# Working a greasy loop among acids: residue changes in a minibinder for a DUF4265 domain

The target is a DUF4265 domain-containing protein from *Rhizobium*, and its binding site poses a mixed chemical problem. One loop offers a proline and a phenylalanine to cover, but acidic side chains crowd around them. Nearby, polar strands present threonines and glutamines that want hydrogen-bonding partners, and a neighboring loop carries an arginine. A binder has to cover the greasy parts without stranding charge or polarity. The structures and the binding outcomes described here all came from computational prediction, not from experiment.

Target sequence: MSMPTGRKITLVPRSLTSADLPDPFWEIDLLKEQGYEAPDPARVKFQLSLDIGPVGSAAADTFQCIVVTEELKNTLRGNANIILMDTYSYGKFKENILSIIANCEADTWYGCIVNLRRYFSWEYEGMYSEAEIRRLNDR

The starting binder has 77 residues, with five strands and a long loop between strands 3 and 4 that reaches the target.

Starting binder sequence: MEEFADYVVKIKDENGNVSVEEISSPEELEELLEAFIEALKRGEVESIKPPFFDPETKKLLYRIKLPGGGVVLIFRL

This is the structural model for those sequences.
């Protein structure tokens, strides 16, 4: 009897961008050390977009959320997915994002999407019903 | 008949030069997007990232990547 091997897809963050950064053209690579540091770490709120895809492929989907510190969380309106921090530093933010992504790994790409949608808005959100996503995962 | 400066287009070329243009109508935006979509089919655009739902504030609608490192950003005001 052969042991089943792990077939989880390894997720890789590609580029991170935000129109709320001082340079909206900046593409941050979460796998590198350099990233955004805020002037006031206790008062941070920005919308981010993050490309995530499987290792070994150039393909990626875009995911979005709002990064916000506790002091500013009550300024949010609506149902946006958020990443809440007591204080912001790039190092803590990066560790948080990478941990979330690792916890979203699944056996199929659509399984990863289902998990990632718990933390992020998916660029194709609303284009597939939950039944359609489940059916694609059962293949 | 009413027209707005409802959108801003920011363009960074491969040399780092930035330019800004205003778009006053949804029709003008649609024409611009059609041009980018055709350029995508010809390989003159690398990607067009679609809008995300954000009901709260002005928002980046599209991030368009060009060969050679240029970027176009389209914002709703």
């Amino acid at each position: 009897m052969s042991m089943p091997t792990g077939r989880k897809i390894t997720l890789v963050p590609r580029s991170l961008t935000s129109a709320d950064l001082p340079d909206p053209f900046w593409e941050i690579d979460l796998l590198k050390e350099q990233g955004y540091e805020a002037p006031d770490p206790a008062r941070v709120k920005f919308q981010l977009s993050l490309d995530i895809g499987p290792v070994g492929s150039a393909a990626a989907d875009t995911f979005q959320c709002i990064v916000v510190t506790e002091e500013l969380k009550n300024t949010l309106r609506g149902n946006a997915n958020i990443i809440l921090m007591d204080t912001y530093s790039y190092g803590k933010f990066k560790e948080n994002i990478l941990s979330i992504i690792a916890n979203c790994e699944a056996d199929t790409w659509y399984g990863c999407i289902v998990n990632l949608r718990r933390y992020f808005s998916w660029e194709y959100e609303g284009m597939y019903s939950e039944a359609e996503i489940r059916r694609l995962n059962d293949r | 008949m009413e027209e707005f400066a409802d959108y801003v287009v920011k363009i960074k070329d491969e040399n780092g030069n930035v330019s800004v243009e205003e778009i006053s109508s949804p029709e003008e935006l649609e024409e611009l997007l059609e041009a980018f979509i055709e350029a995508l089919k010809r390989g003159e655009v690398e990607s067009i990232k679609p809008p995300f739902f954000d009901p709260e504030t002005k928002k980046l609608l599209y991030r368009i990547k060009l060969p050679g490192g240029g970027v176009v950003l389209i914002f709703r005001l």

On the target, the greasy loop centers on P24 and F25, with D20, D23 and E27 close by in sequence. Q47, D51 and the stretch from T62 to I66 lie on strands, and R77 is in a loop.

## L73W

L73, on the binder's last strand, rested against target P24 and F25. The mutation swapped leucine for the much larger, aromatic tryptophan. Under the L73W variant, interaction with the target was predicted to be disfavored, and the starting design remained the best so far. The model settled on no reliable placement for W73, so the contacts give no explanation; the added bulk may simply have been hard to fit.

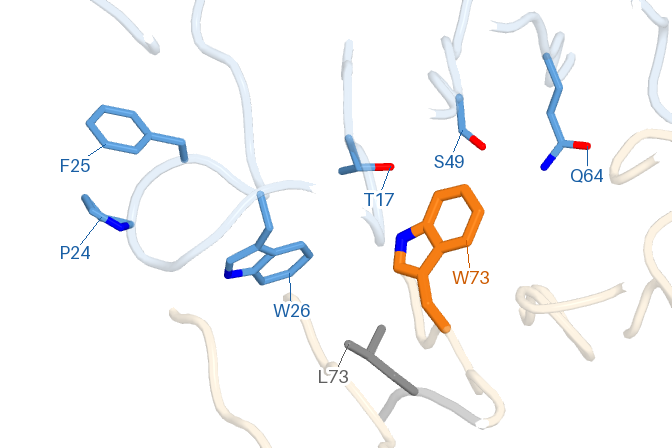
Close-up of L73W, old side chain gray and new one orange, with target residues including P24 and F25 in blue. In every panel, a dashed line is a polar contact in that particular model; some don't hold up in repeat predictions, and the text doesn't count them.

## K65R

K65, on strand 4, formed a salt bridge with target E27. Arginine keeps the positive charge but spreads it over a larger, flatter group. With K65R in this binder, predicted binding to the target went up, and the mutation was carried forward. R65 kept E27, added a salt bridge with D51 and gained a hydrogen bond to S15. Arginine's capacity for several polar contacts at once probably helped.

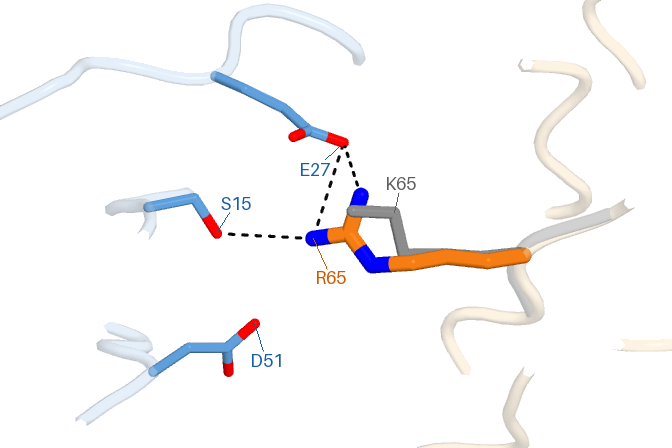
Close-up of K65R, with the old binder laid onto the new pose and target residues S15, E27 and D51.

## R65L

The same position was then changed to leucine, which has neither charge nor hydrogen-bonding groups. At stake were the contacts of R65 with target S15, E27 and D51. The computed effect of R65L on binding was strongly unfavorable, and R65 stayed. L65 had no dependable pose. The likely cost was leaving two target acids without their positive partner.

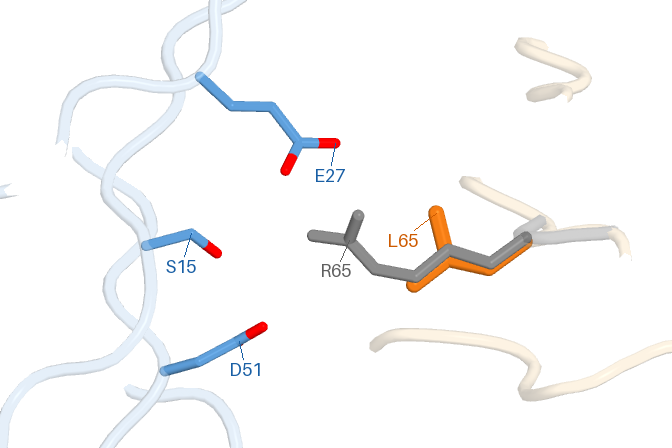
Close-up of R65L, with the variant laid onto the earlier design's pose and target residues S15, E27 and D51.

## L60D

L60, at the strand 4 end of the binder's long loop, sat against target A19. Aspartate replaced this greasy side chain with a shorter, negatively charged one. Our calculations indicated that L60D strongly disfavored complex formation with the target, so L60 was kept. D60 could not be placed with confidence. A charge facing alanine, with the acidic D20 next door, is a plausible cause.

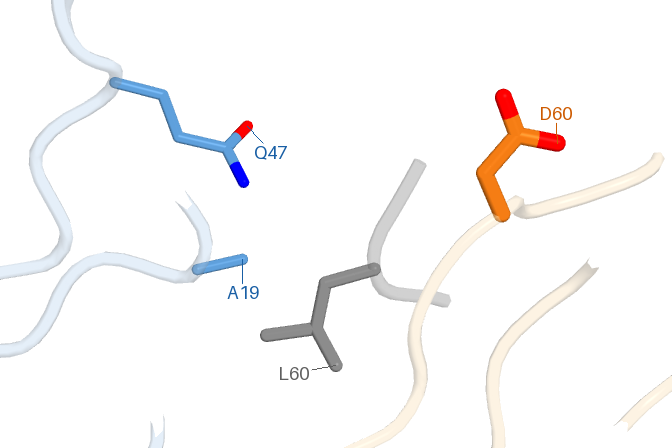
Close-up of L60D, with the variant laid onto the earlier design's pose and target residues A19 and Q47.

## K12M and K58H

This variant carried two mutations. K12, on strand 1, lay against target F25, while K58, in the long loop, made only marginal contact with D20 and Q47. Computationally, the binder carrying K12M and K58H bound unfavorably compared with the best design so far, and neither mutation was kept. M12 still covered F25, and H58 grazed only Q47. Reduced positive charge near the target's acids may have mattered, but the pair cannot be separated.

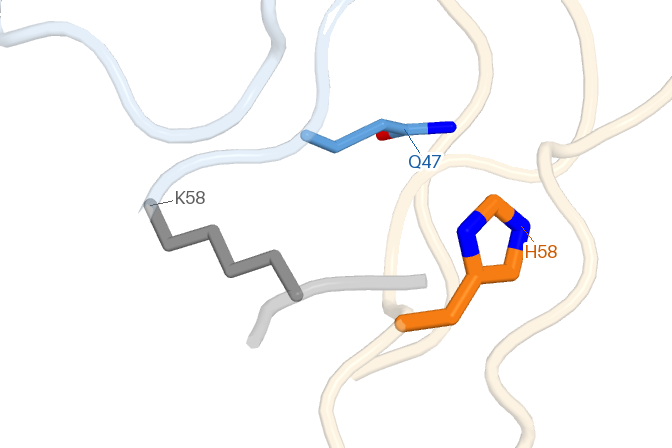
Close-up of K58H with target residue Q47.

## R63M

R63, on strand 4, lay along target T17, hydrogen-bonded to it, and also bonded to the backbone of P24. Methionine is long and flexible but cannot make those hydrogen bonds. Under the R63M variant, interaction with the target was predicted to be disfavored, and R63 was retained. The new side chain had no trustworthy position. Losing the hydrogen-bonding group is the simplest explanation.

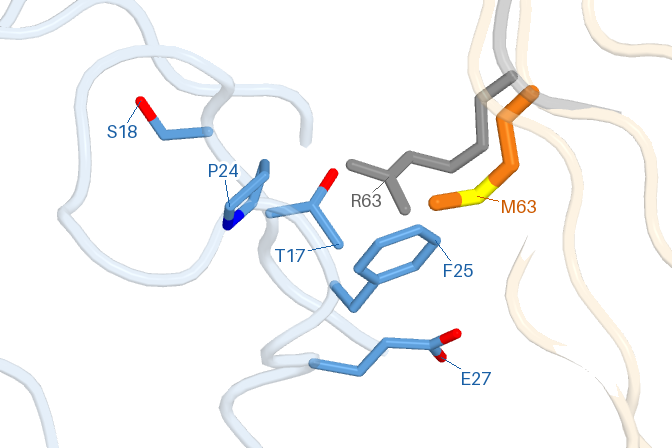
Close-up of R63M with target residues including T17, P24 and F25.

## K12V and Y62R

Here K12, the lysine against target F25, became a short, branched valine. At the same time Y62, a strand 4 residue with no lasting hold on the target, became arginine. With K12V and Y62R together, predicted binding went down by a large margin, and both were dropped. Neither new residue was confidently placed. Valine lacks lysine's reach and charge, but the contacts do not show which mutation did the harm.

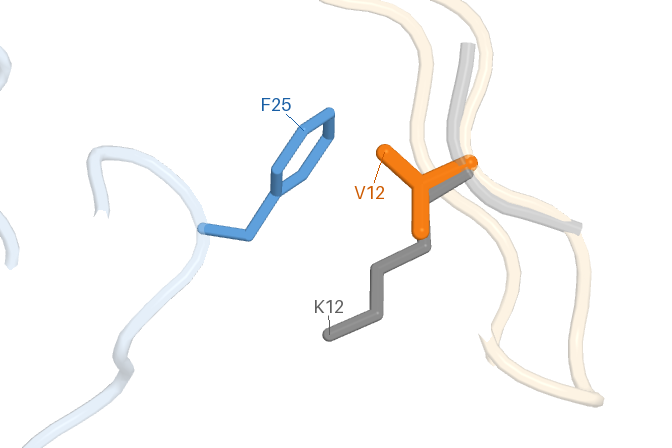
Close-up of K12V, with the variant laid onto the earlier design's pose and target residue F25.

## P51N

P51, in the long loop, only brushed target Q64. Asparagine exchanged its rigid ring for a side chain that can hydrogen-bond. The computed effect of P51N on binding was favorable, and the mutation joined K65R in the best design so far. N51 formed hydrogen bonds to Q47 and Q64. An amide facing two glutamines is a good polar match, which likely accounts for the gain.

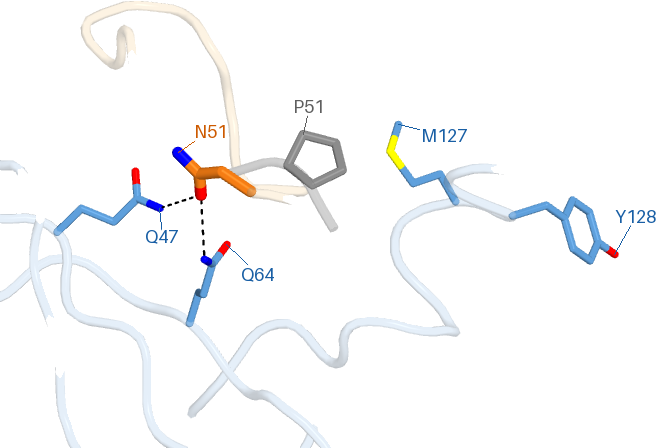
Close-up of P51N with target residues including Q47 and Q64.

## K12Y and N51S

This variant paired tyrosine at position 12, in place of the lysine touching target F25, with serine at position 51, in place of the asparagine bonded to Q47 and Q64. Our calculations indicated that K12Y and N51S together strongly disfavored complex formation with the target, and both original residues stayed. Neither replacement had a reliable pose. Tyrosine gives up lysine's charge and serine is shorter than asparagine, so either could have contributed.

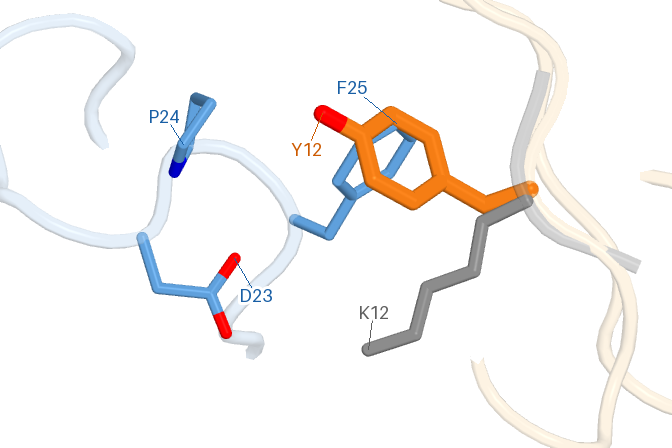
Close-up of K12Y, with the variant laid onto the earlier design's pose and target residues D23, P24 and F25.

## F53L

F53, in the long loop, touched target Q47, Q64, C65, I66, A80 and S121. Leucine kept the greasy character but removed the aromatic ring. Computationally, the binder carrying F53L bound favorably compared with the best design so far, and the mutation was carried forward. L53 held on to Q47, Q64, C65 and A80, and its backbone hydrogen-bonded to Q64. Neighboring E56 traded its salt bridge with R77 for a hydrogen bond to that residue's backbone and gained contact with I66 and L76. A smaller side chain may have let the loop settle closer.

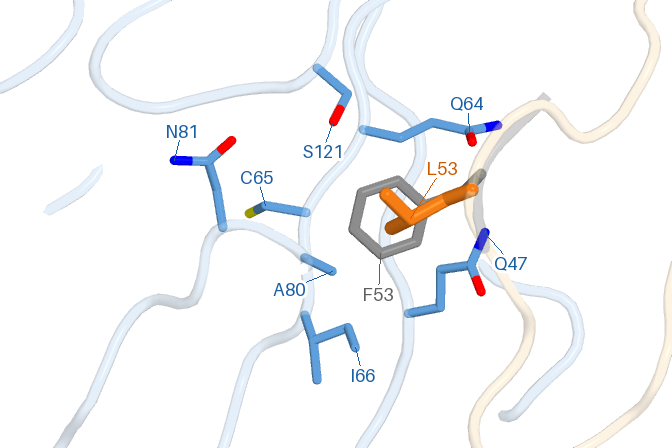
Close-up of F53L with target residues including Q47, Q64, C65 and A80.

## R63K

R63 was tested again, this time with lysine, which preserves the charge but has a smaller polar end. The arginine's contacts were with target T17 and the backbone of P24. Under the R63K variant, interaction with the target was predicted to be strongly disfavored, and R63 stayed. K63 kept its hydrogen bond to T17 but lost the one to P24, and T57 elsewhere in the binder lost its bond to D20. Charge alone apparently does not replace arginine's wider bonding capacity.

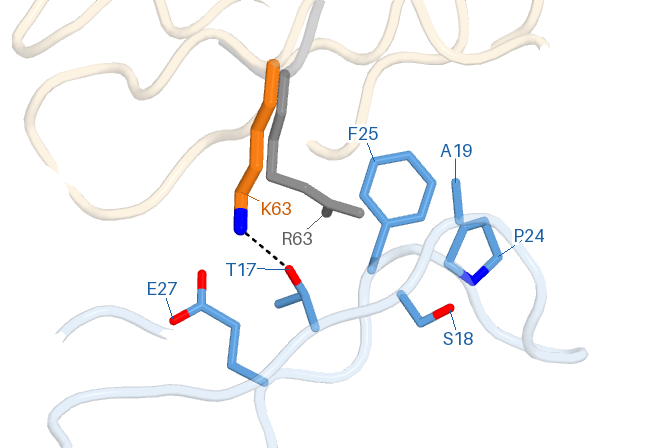
Close-up of R63K with target residues including T17, P24 and F25.

## K10E

K10, on strand 1, lay against target F25. Glutamate reversed its charge. With K10E in this binder, predicted binding to the target went down, and K10 was kept. E10 made only slight contact with P24 and F25, although nearby K12 picked up a salt bridge with D23. Adding negative charge beside an acidic loop probably outweighed that gain.

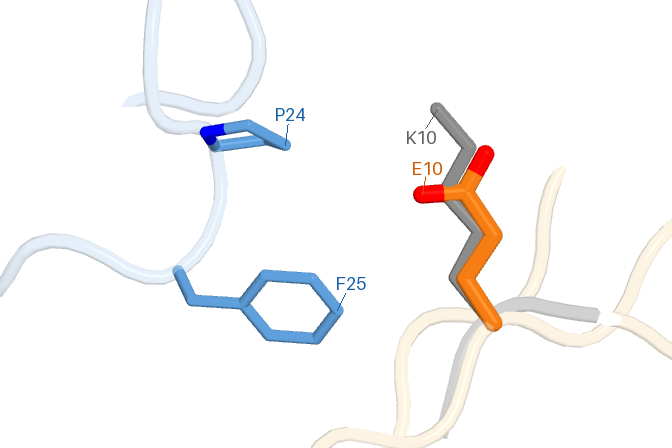
Close-up of K10E with target residues P24 and F25.

## F52L

F52, in the long loop, spanned target T62, F63, Q64, S121, W122 and E123, and its backbone hydrogen-bonded to Q64. Leucine is greasy but smaller and not aromatic. The computed effect of F52L on binding was unfavorable, and F52 remained. The backbone bond survived, yet the side chain now reached only Q64 and E123. The lost coverage is the likely reason.

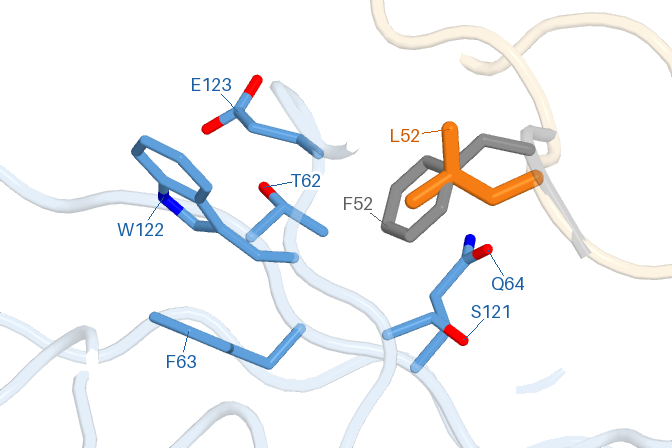
Close-up of F52L with target residues including F63, Q64, W122 and E123.

## F52V and L73V

Both mutations introduced valine: one in place of F52, with its broad contacts from T62 to E123, the other in place of L73, which touched P24 and F25. Our calculations indicated that F52V and L73V together strongly disfavored complex formation with the target, and neither was kept. V52 retained its backbone bond to Q64 but lost T62, F63 and W122, while V73 lost P24. Both smaller side chains covered less, and their shares of the loss cannot be divided.

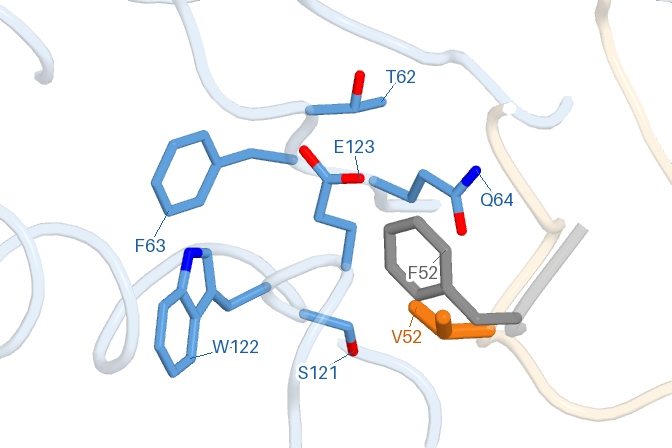
Close-up of F52V with target residues including F63, Q64, W122 and E123.

## E56K

E56, in the long loop, touched target I66 and L76 and hydrogen-bonded to the backbone of R77 and G78. Lysine reversed the charge. Computationally, the binder carrying E56K bound unfavorably compared with the best design so far, so E56 stayed. K56 kept no lasting contact, and T57 lost its bond to D20. Repulsion between lysine and R77 would fit this result.

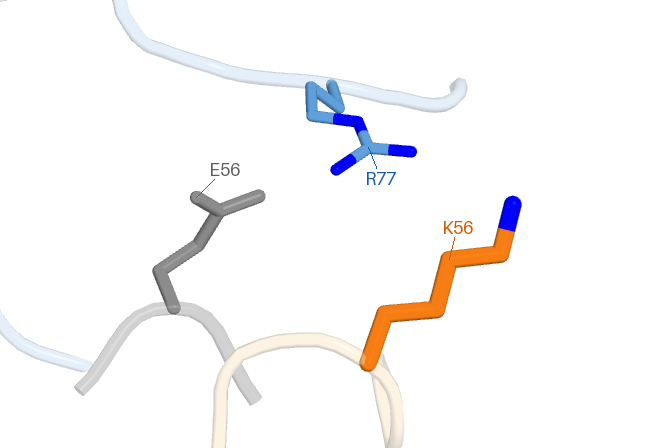
Close-up of E56K, with the old binder laid onto the new pose and target residue R77.

## R63D

Aspartate was tried in place of R63, turning a long positive side chain into a short negative one. Again the contacts with target T17 and the P24 backbone were at stake. Under the R63D variant, interaction with the target was predicted to be strongly disfavored, and R63 was retained. D63 only skimmed T17. K49 also exchanged its contacts with T62 and E123 for a salt bridge with D51. Lost reach and reversed charge are both plausible causes.

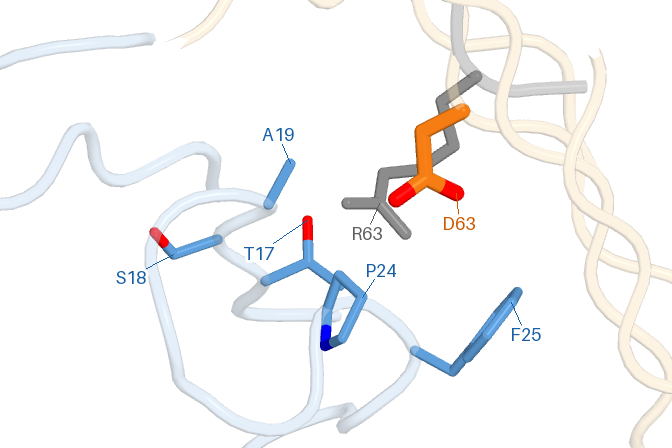
Close-up of R63D with target residues including T17, P24 and F25.

## V18R and E56Q

This variant changed V18, a strand 2 residue against target F25, to arginine, and E56, with its contacts to I66, L76 and the backbone of R77 and G78, to the uncharged glutamine. With V18R and E56Q together, predicted binding to the target went up, and both were carried forward. R18 still covered F25 and added a salt bridge with D23. Q56 kept I66, L76 and the R77 backbone bond, lost the one to G78 and gained contact with K45. The new charge pairing probably helped, but the two contributions were not isolated.

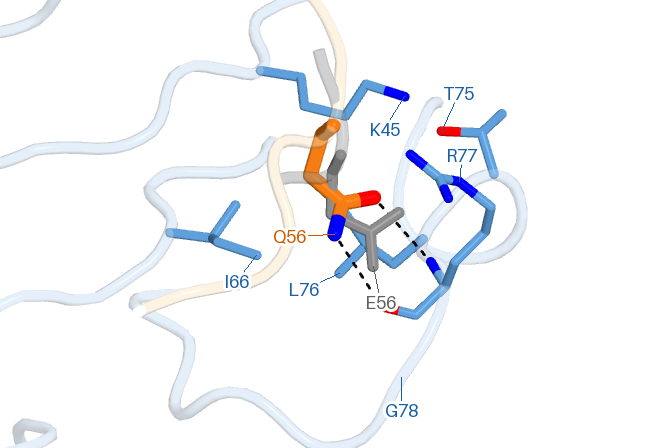
Close-up of E56Q with target residues including K45, I66, L76 and R77.

## The best design overall

The variant with V18R and E56Q was the best overall, predicted to bind far better than the starting design. It also carries K65R, P51N and F53L, and its interface was modelled with confidence.

Final binder sequence: MEEFADYVVKIKDENGNRSVEEISSPEELEELLEAFIEALKRGEVESIKPNFLDPQTKKLLYRIRLPGGGVVLIFRL

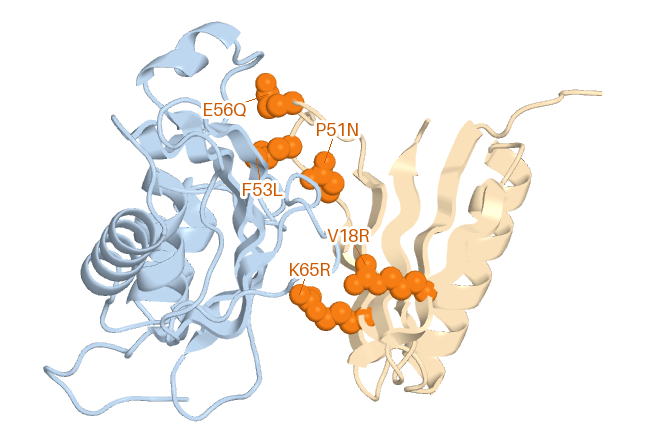
The whole final complex, target pale blue and binder pale orange, with side chains that differ from the start shown as orange spheres.

## What this target wants from a binder

Around the target's P24 and F25, the predictions favor greasy contact edged with positive charge. Leucine at binder position 73 outranked tryptophan, and also valine in a paired test. Lysine at 10 outranked glutamate. Lysine at 12 survived three replacements, though each came with a second mutation. Arginine at 18 looks promising for reaching D23, with the same caution.

On strand 4, the predictions favor arginine at both 63 and 65. Position 63 did worse with methionine, lysine or aspartate, so neither length nor charge alone seems enough. Position 65 faces target acids and should not be made greasy. Leucine at 60 suits A19 better than aspartate does.

In the long loop, the predictions favor phenylalanine at 52 for its breadth, leucine at 53, and asparagine at 51 to meet the glutamines. At 56, a side chain that can bond to the R77 backbone looks best: glutamine appeared in the best design, glutamate also served, and lysine is best avoided. Overall, the things to avoid are negative charge near the acidic loop, positive charge near R77, and trimming the side chains that cover the greasy surfaces.